# Mutating an antibody Fv against a putative Fis-like DNA-binding protein

The target is a putative Fis-like DNA-binding protein from Gammaproteobacteria.

Target sequence: MGAPTPTDIAEPFSLRQAVERSMAVYLSDIDEEDENLVANLYDLVMSEIEPPLIQAVLDHNAGNQSRTSTMLGLNRGTLRKKIRQYGLRV

Starting Fv, numbered sequentially along each chain: VH: EVQLQQSGAELVRAGSSVKMSCKASGYTFTKRNMNWVKQRPGQGLEWIGYIDPEDGEAKYNEKFKGKTTLTVDKSSSTAYMQLRSLTSEDSAVYFCARIRRAFGKNALVYWGQGTTLTVSS VL: DIQMTQTTSSLSASLGDRVTISCRASQDIERYLNWYQQKPDGTVSLLIYYNKFLRSGVPSRFSGSGSGTDYSLTISNLEQEDIATYFCQQGYNPSGTFGGGTKLEIK

Modelled complex:
Amino acid sequence: MGAPTPTDIAEPFSLRQAVERSMAVYLSDIDEEDENLVANLYDLVMSEIEPPLIQAVLDHNAGNQSRTSTMLGLNRGTLRKKIRQYGLRV
Amino acid sequence: EVQLQQSGAELVRAGSSVKMSCKASGYTFTKRNMNWVKQRPGQGLEWIGYIDPEDGEAKYNEKFKGKTTLTVDKSSSTAYMQLRSLTSEDSAVYFCARIRRAFGKNALVYWGQGTTLTVSS
Amino acid sequence: DIQMTQTTSSLSASLGDRVTISCRASQDIERYLNWYQQKPDGTVSLLIYYNKFLRSGVPSRFSGSGSGTDYSLTISNLEQEDIATYFCQQGYNPSGTFGGGTKLEIK
């Protein structure tokens, strides 16, 4: 609901292409007059990407945080912190 | 510098109509939707609707459909809000505010100073 | 419609205090939550967008947090200029619903 929906994506659809298309949309919406409002662009983008990434791997592992942390290459403490920070479903 | 300059205070009789303005400067007027927000005395903020200045299409909070009409004049970079069939419930300060998209979705980045409307019986 | 609730309508604190203003959404708004400041003269300005990102020029003593339905604004080291009413607003859908506001006064 919040993020733009890809349209007319040529197949095969790759993760790289999804990021490229999404960033093109986001950057086209940024006002030149508001460049100070995007000083945190990296953190803004990662705040959109990390929740669905972690949620997908959590779902894949039926909520098993040990397997999830191993798959993501994050230690258990880091994973728990992100789950809490983002309000993810376990 | 982005500025939204609103028209002056209005004192109008119940049952009549009023049209207030919001003149934009410091950006390309047609590139961003213009929003309108109501604030009754001592109360919170209430979203009225927005208008896309490029094509003149407006979207309204259901509560304000039939009460309000949003328009724009591209040549003067001015947005307008008309309120009809005024009652005492319409006495409020009305703000125009410009949206920023992408991050903080529907965030109102720039605000006008507000137009005070007083409806007399 | 998504309803936004600020249960505390007014709040008094001393200079230098840390205050927290709460905001609850009637549904998960995925951190699409904005905070606005209205000064006593009626001037409204955006303070925080997307839950925790400060608008340029906003002092770092302001911070936002939360997820899901529960969000908060924290002001540390309260200053005289922070006298204002603070509104949350969901940016999740176009209706842009606001909370009722929390008026902050300094004793």
């Amino acid at each position: 609901m919040g993020a733009p929906t890809p349209t007319d994506i040529a197949e095969p659809f790759s993760l790289r292409q999804a990021v490229e298309r999404s960033m093109a949309v986001y950057l086209s919406d940024i006002d030149e007059e508001d460049e100070n409002l995007v000083a945190n662009l990296y953190d803004l983008v990662m705040s959109e990407i990390e929740p669905p990434l972690i949620q997908a791997v959590l779902d894949h592992n039926a909520g098993n945080q040990s397997r999830t942390s191993t798959m993501l290459g994050l230690n258990r403490g880091t994973l728990r912190k992100k789950i809490r920070q983002y309000g993810l479903r376990v | 510098e982005v500025q939204l300059q609103q028209s002056g205070a209005e004192l109008v009789r119940a049952g009549s109509s009023v049209k207030m303005s919001c003149k934009a400067s410091g950006y390309t007027f047609t590139k961003r939707n213009m929003n309108w927000v109501k604030q009754r005395p001592g109360q919170g903020l209430e979203w009225i609707g927005y208008i896309d200045p490029e094509d003149g299409e407006a979207k309204y909070n259901e509560k304000f459909k039939g009460k309000t009409t949003l328009t724009v004049d591209k040549s003067s970079s001015t947005a307008y809000m008309q309120l009809r069939s005024l009652t005492s419930e319409d006495s409020a300060v009305y703000f125009c505010a410009r949206i920023r998209r992408a991050f903080g979705k529907n965030a109102l980045v720039y605000w006008g100073q507000g137009t005070t409307l007083t409806v007399s019986s | 419609d998504i309803q936004m609730t600020q249960t505390t309508s007014s709040l008094s604190a001393s200079l230098g205090d840390r205050v927290t203003i709460s905001c609850r959404a009637s549904q998960d708004i995925e951190r699409y939550l904005n905070w606005y400041q209205q000064k006593p003269d009626g001037t409204v300005s955006l303070l925080i967008y997307y839950n925790k990102f400060l608008r340029s020029g906003v002092p770092s003593r302001f911070s936002g947090s939360g997820s899901g339905t529960d969000y908060s604004l924290t002001i540390s080291n309260l200053e005289q200029e922070d006298i204002a009413t603070y509104f949350c607003q969901q940016g999740y859908n176009p209706s842009g619903t606001f909370g009722g506001g929390t008026k902050l006064e300094i004793k």

All structures and outcomes here are computed, not measured by experiment.

## Heavy F103M + heavy Y110T + light Y32H

Do these mutations improve, impair or maintain binding? They likely impair it severely, so the starting design remains the incumbent.

In that design, heavy F103 lies against target Y26, L41, L44 and V45, while heavy Y110 and light Y32 hydrogen-bond to target D34 and E48, respectively. The variant has no reliable pose, so disruption of these contacts is only a plausible explanation.

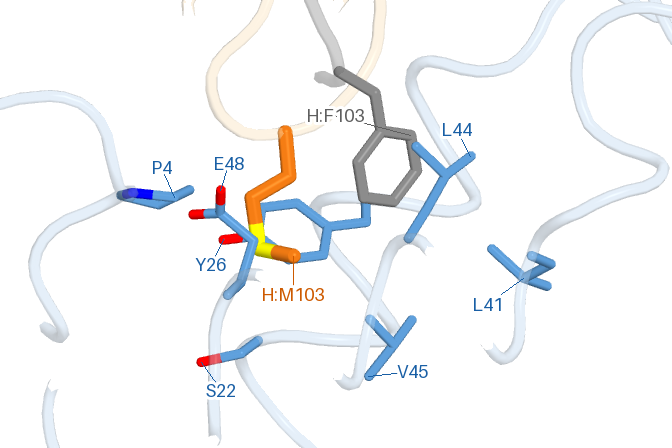
Heavy F103M laid onto the earlier pose near target Y26, L41 and L44, with the old side chain gray, the new orange and the target blue. Each close-up shows one of several predicted models, with close polar atoms joined by dashes; the text follows the consensus of the predictions, so the two can differ.

## Heavy R100F + light R31W

What does this pair do to binding? It is predicted to enhance binding, and the variant becomes the incumbent.

Heavy F100 extends the arginine's contact with target L37 to D34 and V38. Light W31 trades hydrogen bonds to the backbone of target S47 and Y86 for one to that of Q85, and rests against Q85 and Y86. The rings may bury more surface, but neither mutation can be credited alone.

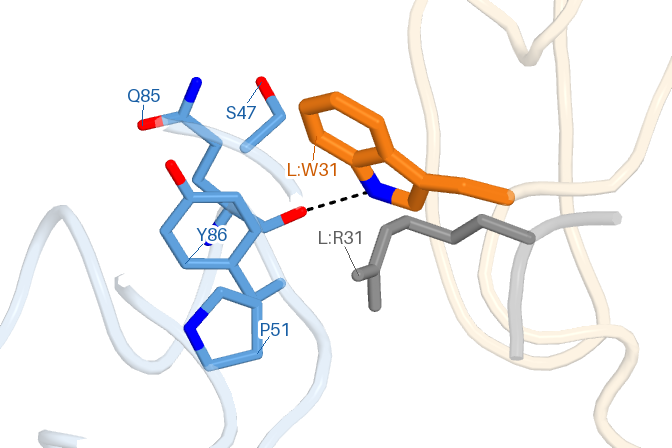
Light R31W beside target S47, Q85 and Y86.

## Heavy R32K + heavy F103L

How does heavy R32K + F103L alter the interaction? The modelled interaction is about as strong as before, and the incumbent stays.

Heavy K32 keeps the bonds to target D29 but swaps a salt bridge with D31 for one with D34. Heavy L103 retains target M23, Y26, L44 and V45 while releasing L27, I30 and L41. Conserving charge and hydrophobic character apparently suffices here.

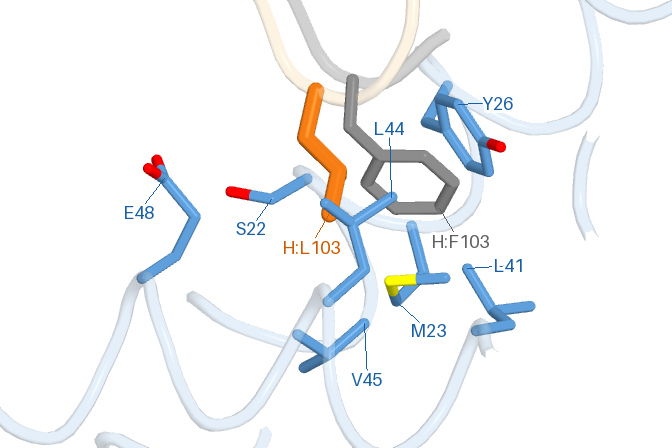
Heavy F103L among target M23, Y26, L44 and V45.

## Heavy Y27N + heavy F100R + heavy F103L

Is this variant a worse binder than the incumbent? No, it is predicted to bind better, and all three mutations carry forward.

The pose shifts. Restored heavy R100 forms a salt bridge with target D34, hydrogen-bonds to the D29 backbone and touches I30, a good match for this acidic stretch. Heavy L103 moves to target L37, and heavy N27 gives up the tyrosine's contact with target E33. Heavy R101 and A102 gain target Y26 and V38, respectively. The benefit may come from the whole rearrangement.

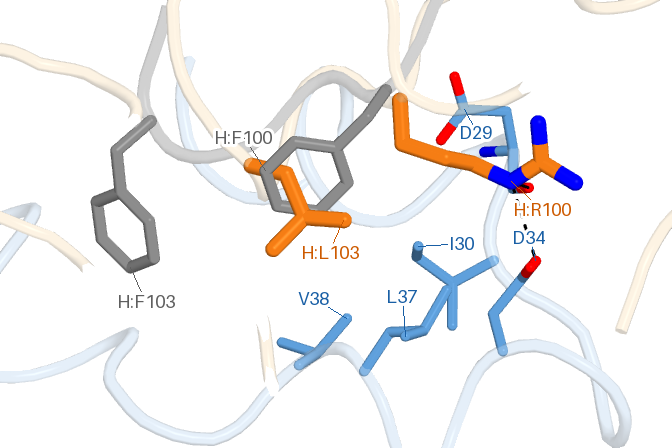
Heavy F103L + F100R near target D29, D34 and L37, with the old binder laid onto the new pose.

## Heavy T28S + light Y49W + light F53W

If we make these mutations, do we lose affinity? Yes, predicted affinity falls sharply, and none is kept.

In the incumbent, heavy T28 touches target D31, and light Y49 and F53 both meet target L44. Two tryptophans may crowd that helix, although the variant cannot be placed well enough to tell.

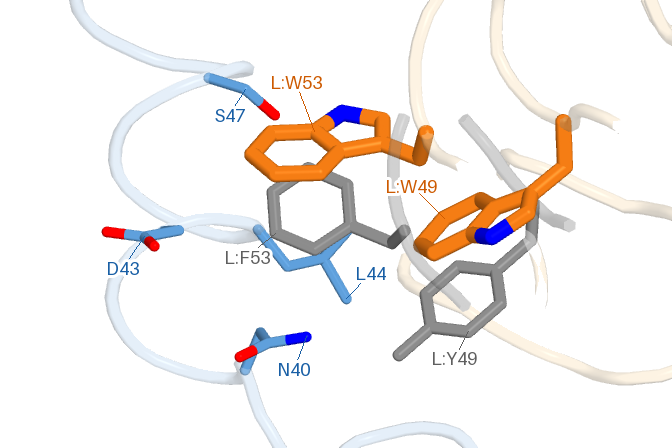
Light Y49W + F53W beside target N40, D43, L44 and S47.

## Heavy N27Y + heavy A102L

Does heavy N27Y + A102L improve, impair or maintain binding? It likely impairs binding greatly, and the incumbent stands.

Heavy A102 fits against target I30 and V38, whereas leucine meets Y26 and L44 in a shifted pose. The larger side chain may not fit where alanine does. Heavy Y27 only grazes target E33.

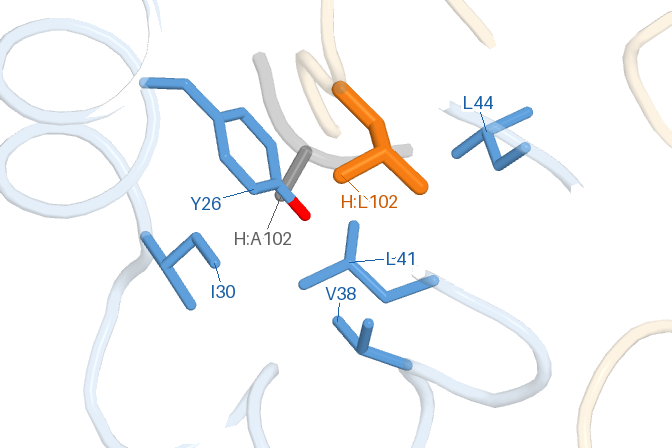
Heavy A102L among target Y26, I30, V38 and L44.

## Heavy R32K + heavy A102L

What does heavy R32K + A102L do to binding? It strongly impairs predicted binding and is dropped.

Heavy K32 replaces contact with target D29 by a salt bridge to D31. Heavy L102 again leaves target I30 and V38, now for L37 and L44, and the pose moves. The new charge pair apparently cannot offset the altered fit.

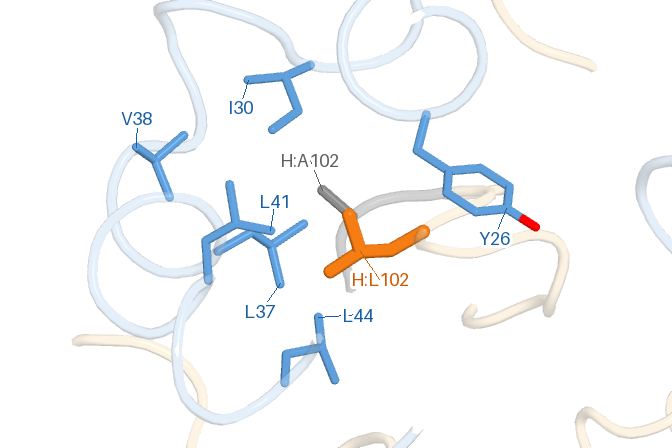
Heavy A102L near target I30, L37, V38 and L44.

## Heavy N27Y + heavy A58T + heavy R100F

How do these mutations alter the interaction? The computed interaction is diminished, so the incumbent remains.

Heavy F100 lies against target D34, L37 and V38 but cannot supply arginine's salt bridge or hydrogen bond, a likely cost in this setting. Heavy Y27 regains target E33, while heavy position 58 makes no lasting contact with either side chain.

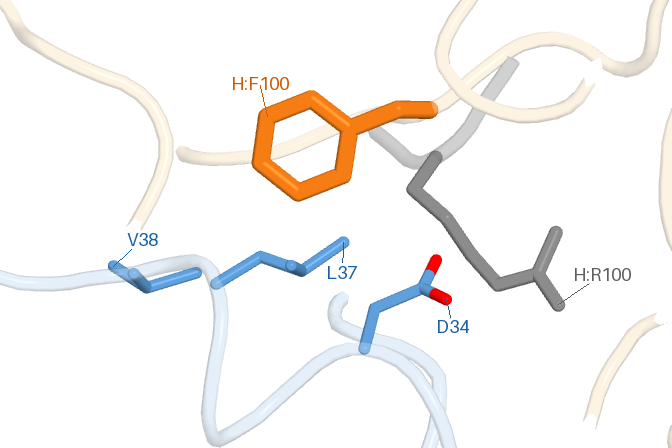
Heavy R100F near target D34, L37 and V38, with the old binder laid onto the new pose.

## Heavy R100F + heavy A102L

Is the Fv a worse binder after heavy R100F + A102L? Yes, it is expected to bind worse than the incumbent, which stays.

Heavy R100's polar bonds to target D29 and D34 disappear. Heavy L102 keeps target I30 but exchanges V38 for L41. Staying near I30 might explain why this loss is milder than in the preceding A102L variants.

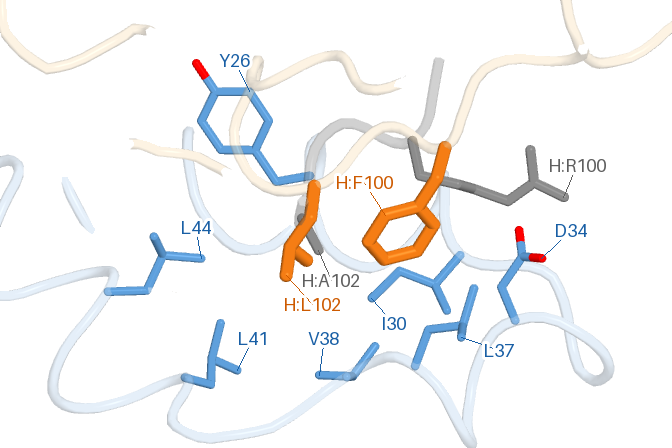
Heavy R100F + A102L among target I30, D34, L37 and L41.

## Heavy R101K + heavy A102L

If we make heavy R101K + A102L, do we lose affinity? Yes, modelled affinity drops steeply, and the pair is discarded.

Heavy R101 lies along target V25 and Y26, but lysine scarcely reaches Y26 despite having the same charge. The pose shifts, leaving heavy L102 with only glancing contacts. Because A102L accompanies other losses, lysine's share is uncertain.

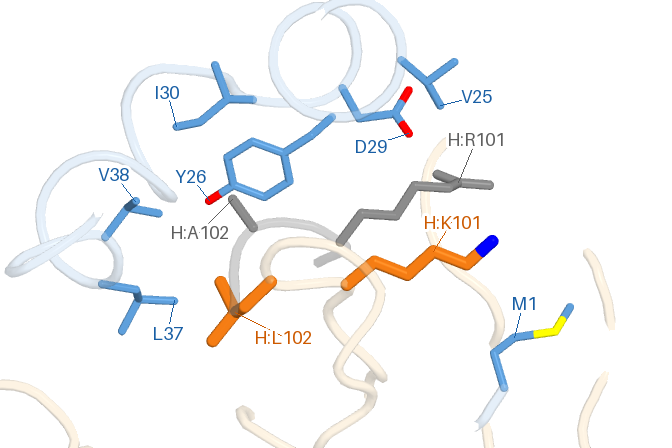
Heavy R101K + A102L near target V25, Y26, I30 and V38.

## Heavy R32K + heavy A107I

Does heavy R32K + A107I improve, impair or maintain binding? It likely impairs binding badly, leaving the incumbent in place.

Heavy K32 pairs with target D34 instead of touching D29, and in the shifted pose heavy R100 loses its hold on target D29. Heavy position 107 has no stable target contact before or after, so any effect of isoleucine is probably indirect, perhaps through the shape of CDR-H3.

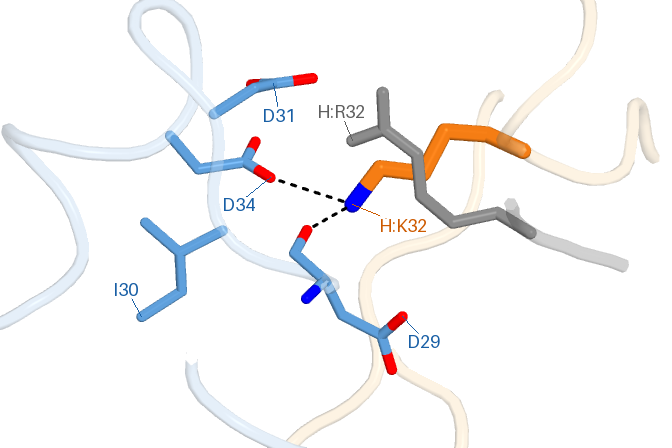
Heavy R32K beside target D29, D31 and D34.

## Light W31F + light Y50F

What does light W31F + Y50F do to binding? It greatly weakens predicted binding and is not kept.

Light F31 still touches target Y86, and light F50 still covers target L44, S47 and E48. However, phenylalanine lacks tryptophan's ring NH and tyrosine's hydroxyl, and the hydrogen bonds to the backbone of target Q85 and S47 vanish. Those bonds probably matter, although heavy R100 and R101 also lose contacts.

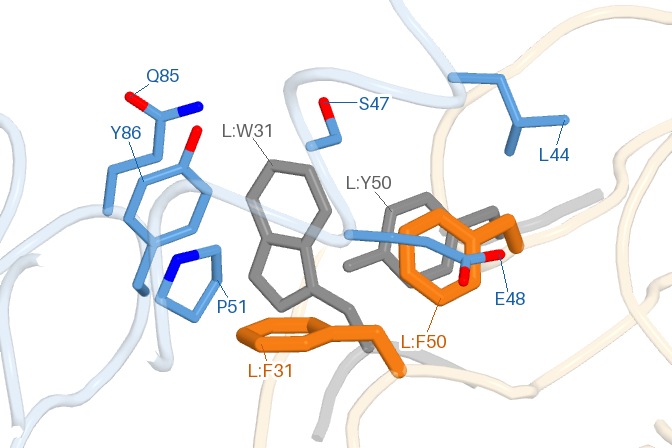
Light W31F + Y50F near target S47, E48, Q85 and Y86.

## Light W31F + light Y50I + light S56E

How does this combination alter the interaction? The predicted interaction is greatly diminished, and the incumbent holds.

No dependable pose emerges. In the incumbent, light W31, Y50 and S56 hydrogen-bond to the target backbone at Q85, S47 and N36, respectively. The mutations may remove those bonds, and glutamate may be repelled by the nearby acidic stretch.

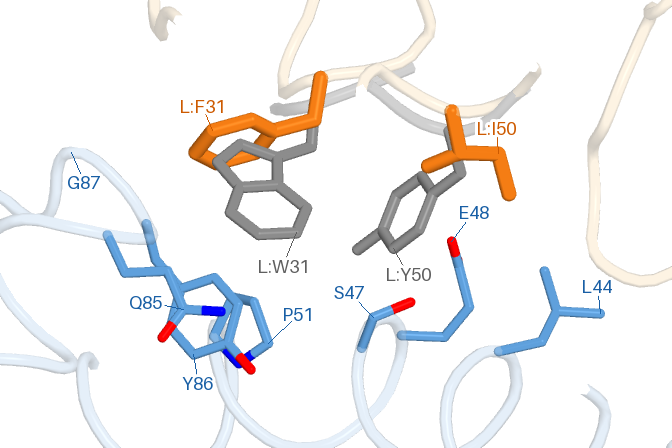
Light W31F + Y50I beside target L44, S47, Q85 and Y86.

## Heavy L103F + light W31Y + light S56G

Is this variant a worse binder than the incumbent? Yes, it is predicted to bind far worse and is set aside.

Heavy L103 and light S56 both touch target L37 in the incumbent. Glycine removes serine's side chain, and light Y31 may not reach target Q85 as tryptophan does. Without a trustworthy pose, these remain conjectures.

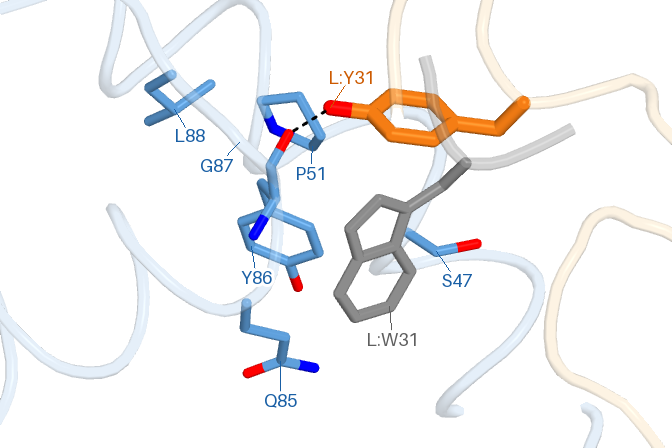
Light W31Y near target P51, Q85 and Y86.

## Heavy I99V + heavy R100T + light L54V

If we make these mutations, do we lose affinity? Yes, computed affinity falls, so the incumbent stays.

Short, neutral heavy T100 only brushes target D29 and D34, where arginine bonds to both. Heavy I99 and light L54 have only marginal contacts to lose, making R100T the likeliest cause.

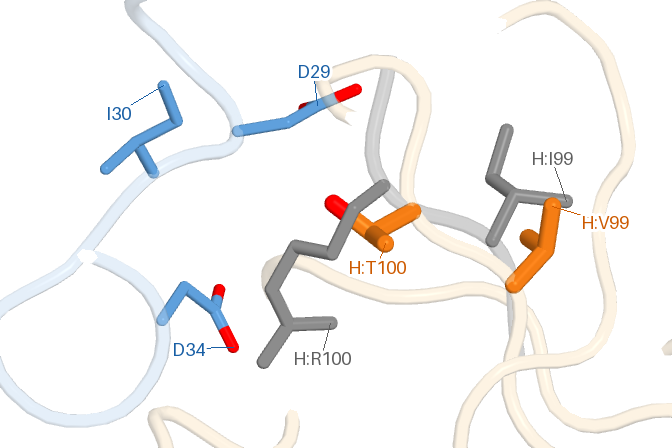
Heavy I99V + R100T beside target D29, I30 and D34.

## Light Y49R + light S56N

Does light Y49R + S56N improve, impair or maintain binding? It likely impairs binding severely, and neither mutation is kept.

Light Y49, a framework residue, rests on target L44, where a charge may be unwelcome. Asparagine could also disturb light S56's fit against target N36 and L37. The variant's placement is too uncertain to confirm either idea.

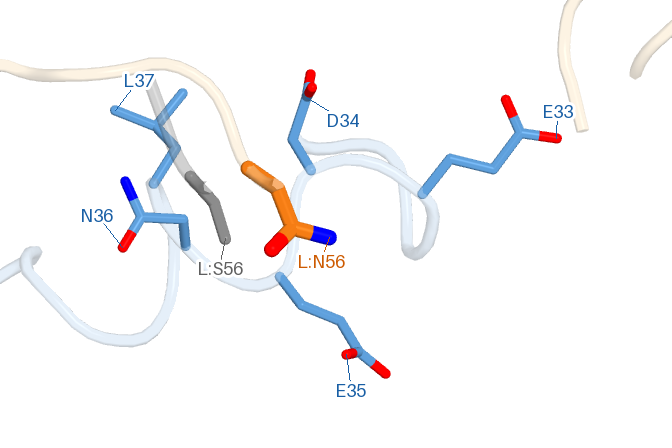
Light S56N near target D34, N36 and L37.

## Heavy A102L + heavy L103F

What does heavy A102L + L103F do to binding? It is expected to weaken binding greatly, so the incumbent is retained.

Heavy L102 loses alanine's fit against target I30 and V38. Heavy F103 leaves target L37 for M23, Y26, L44 and E48. Broader contact by the ring apparently does not compensate.

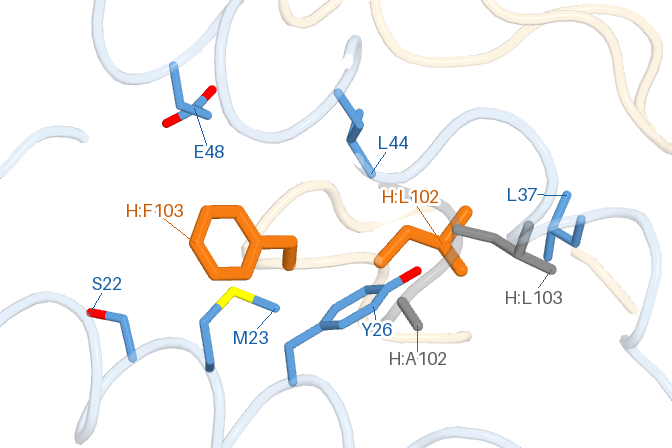
Heavy A102L + L103F near target M23, Y26, L37 and L44, with the old binder laid onto the new pose.

## Heavy Y110T + light Y50P

How does this pair alter the interaction? The modelled interaction is much weaker, and the incumbent is unchanged.

Threonine is probably too short to reach target D34 and L37 as heavy Y110 does. Proline removes light Y50's aromatic ring from target L44, S47 and E48 and may distort CDR-L2. There is no reliable pose to check this against.

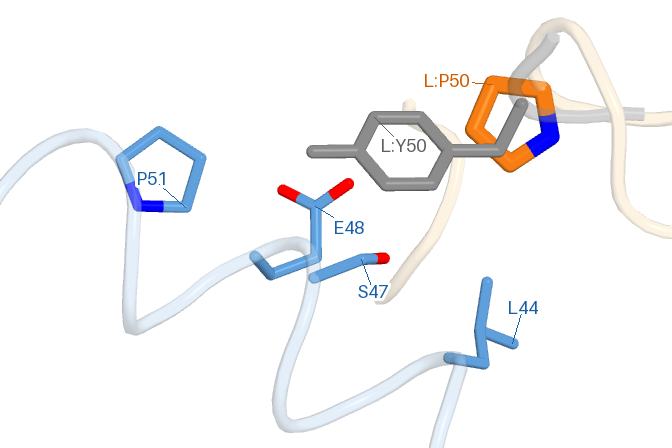
Light Y50P beside target L44, S47 and E48.

## Heavy Y27N + heavy F103L + light R31W

These net mutations give the best design overall, which has a confidently modelled interface and is predicted to bind far better than the start.

Final sequence: VH: EVQLQQSGAELVRAGSSVKMSCKASGNTFTKRNMNWVKQRPGQGLEWIGYIDPEDGEAKYNEKFKGKTTLTVDKSSSTAYMQLRSLTSEDSAVYFCARIRRALGKNALVYWGQGTTLTVSS VL: DIQMTQTTSSLSASLGDRVTISCRASQDIEWYLNWYQQKPDGTVSLLIYYNKFLRSGVPSRFSGSGSGTDYSLTISNLEQEDIATYFCQQGYNPSGTFGGGTKLEIK

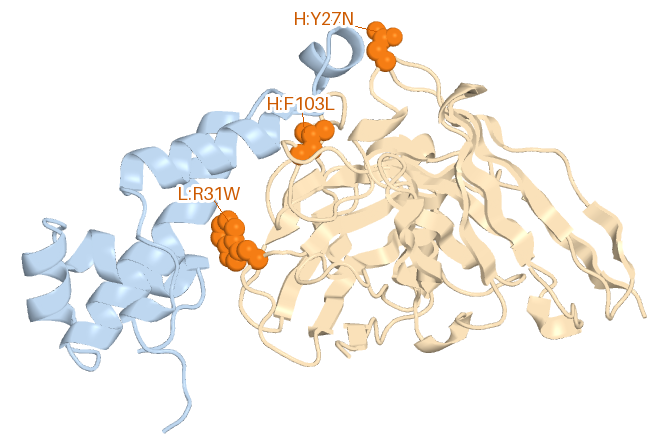
The whole final complex, with the target pale blue, the binder pale orange and side chains that differ from the start as orange spheres.

What does this target want from a binder? At its acidic stretch, the predictions favor long side chains that donate hydrogen bonds: heavy R100 for target D29 and D34, and heavy Y110 for target D34. Beside them, they favor heavy R101 along target V25 and Y26, a small heavy A102 against target I30 and V38, and an aliphatic heavy L103 on target L37.

On the light chain, they favor aromatics that also hydrogen-bond: W31 at target Q85, Y32 at target E48 and Y50 at target S47. Light Y49 and F53 cover target L44, and small, polar light S56 meets target N36.

The predictions argue against leucine at heavy 102, replacing heavy R100 in the final pose, stripping polar groups from the contacting aromatics, and adding bulk or charge over target L44. Every variant combines mutations, so each single-position preference is an inference.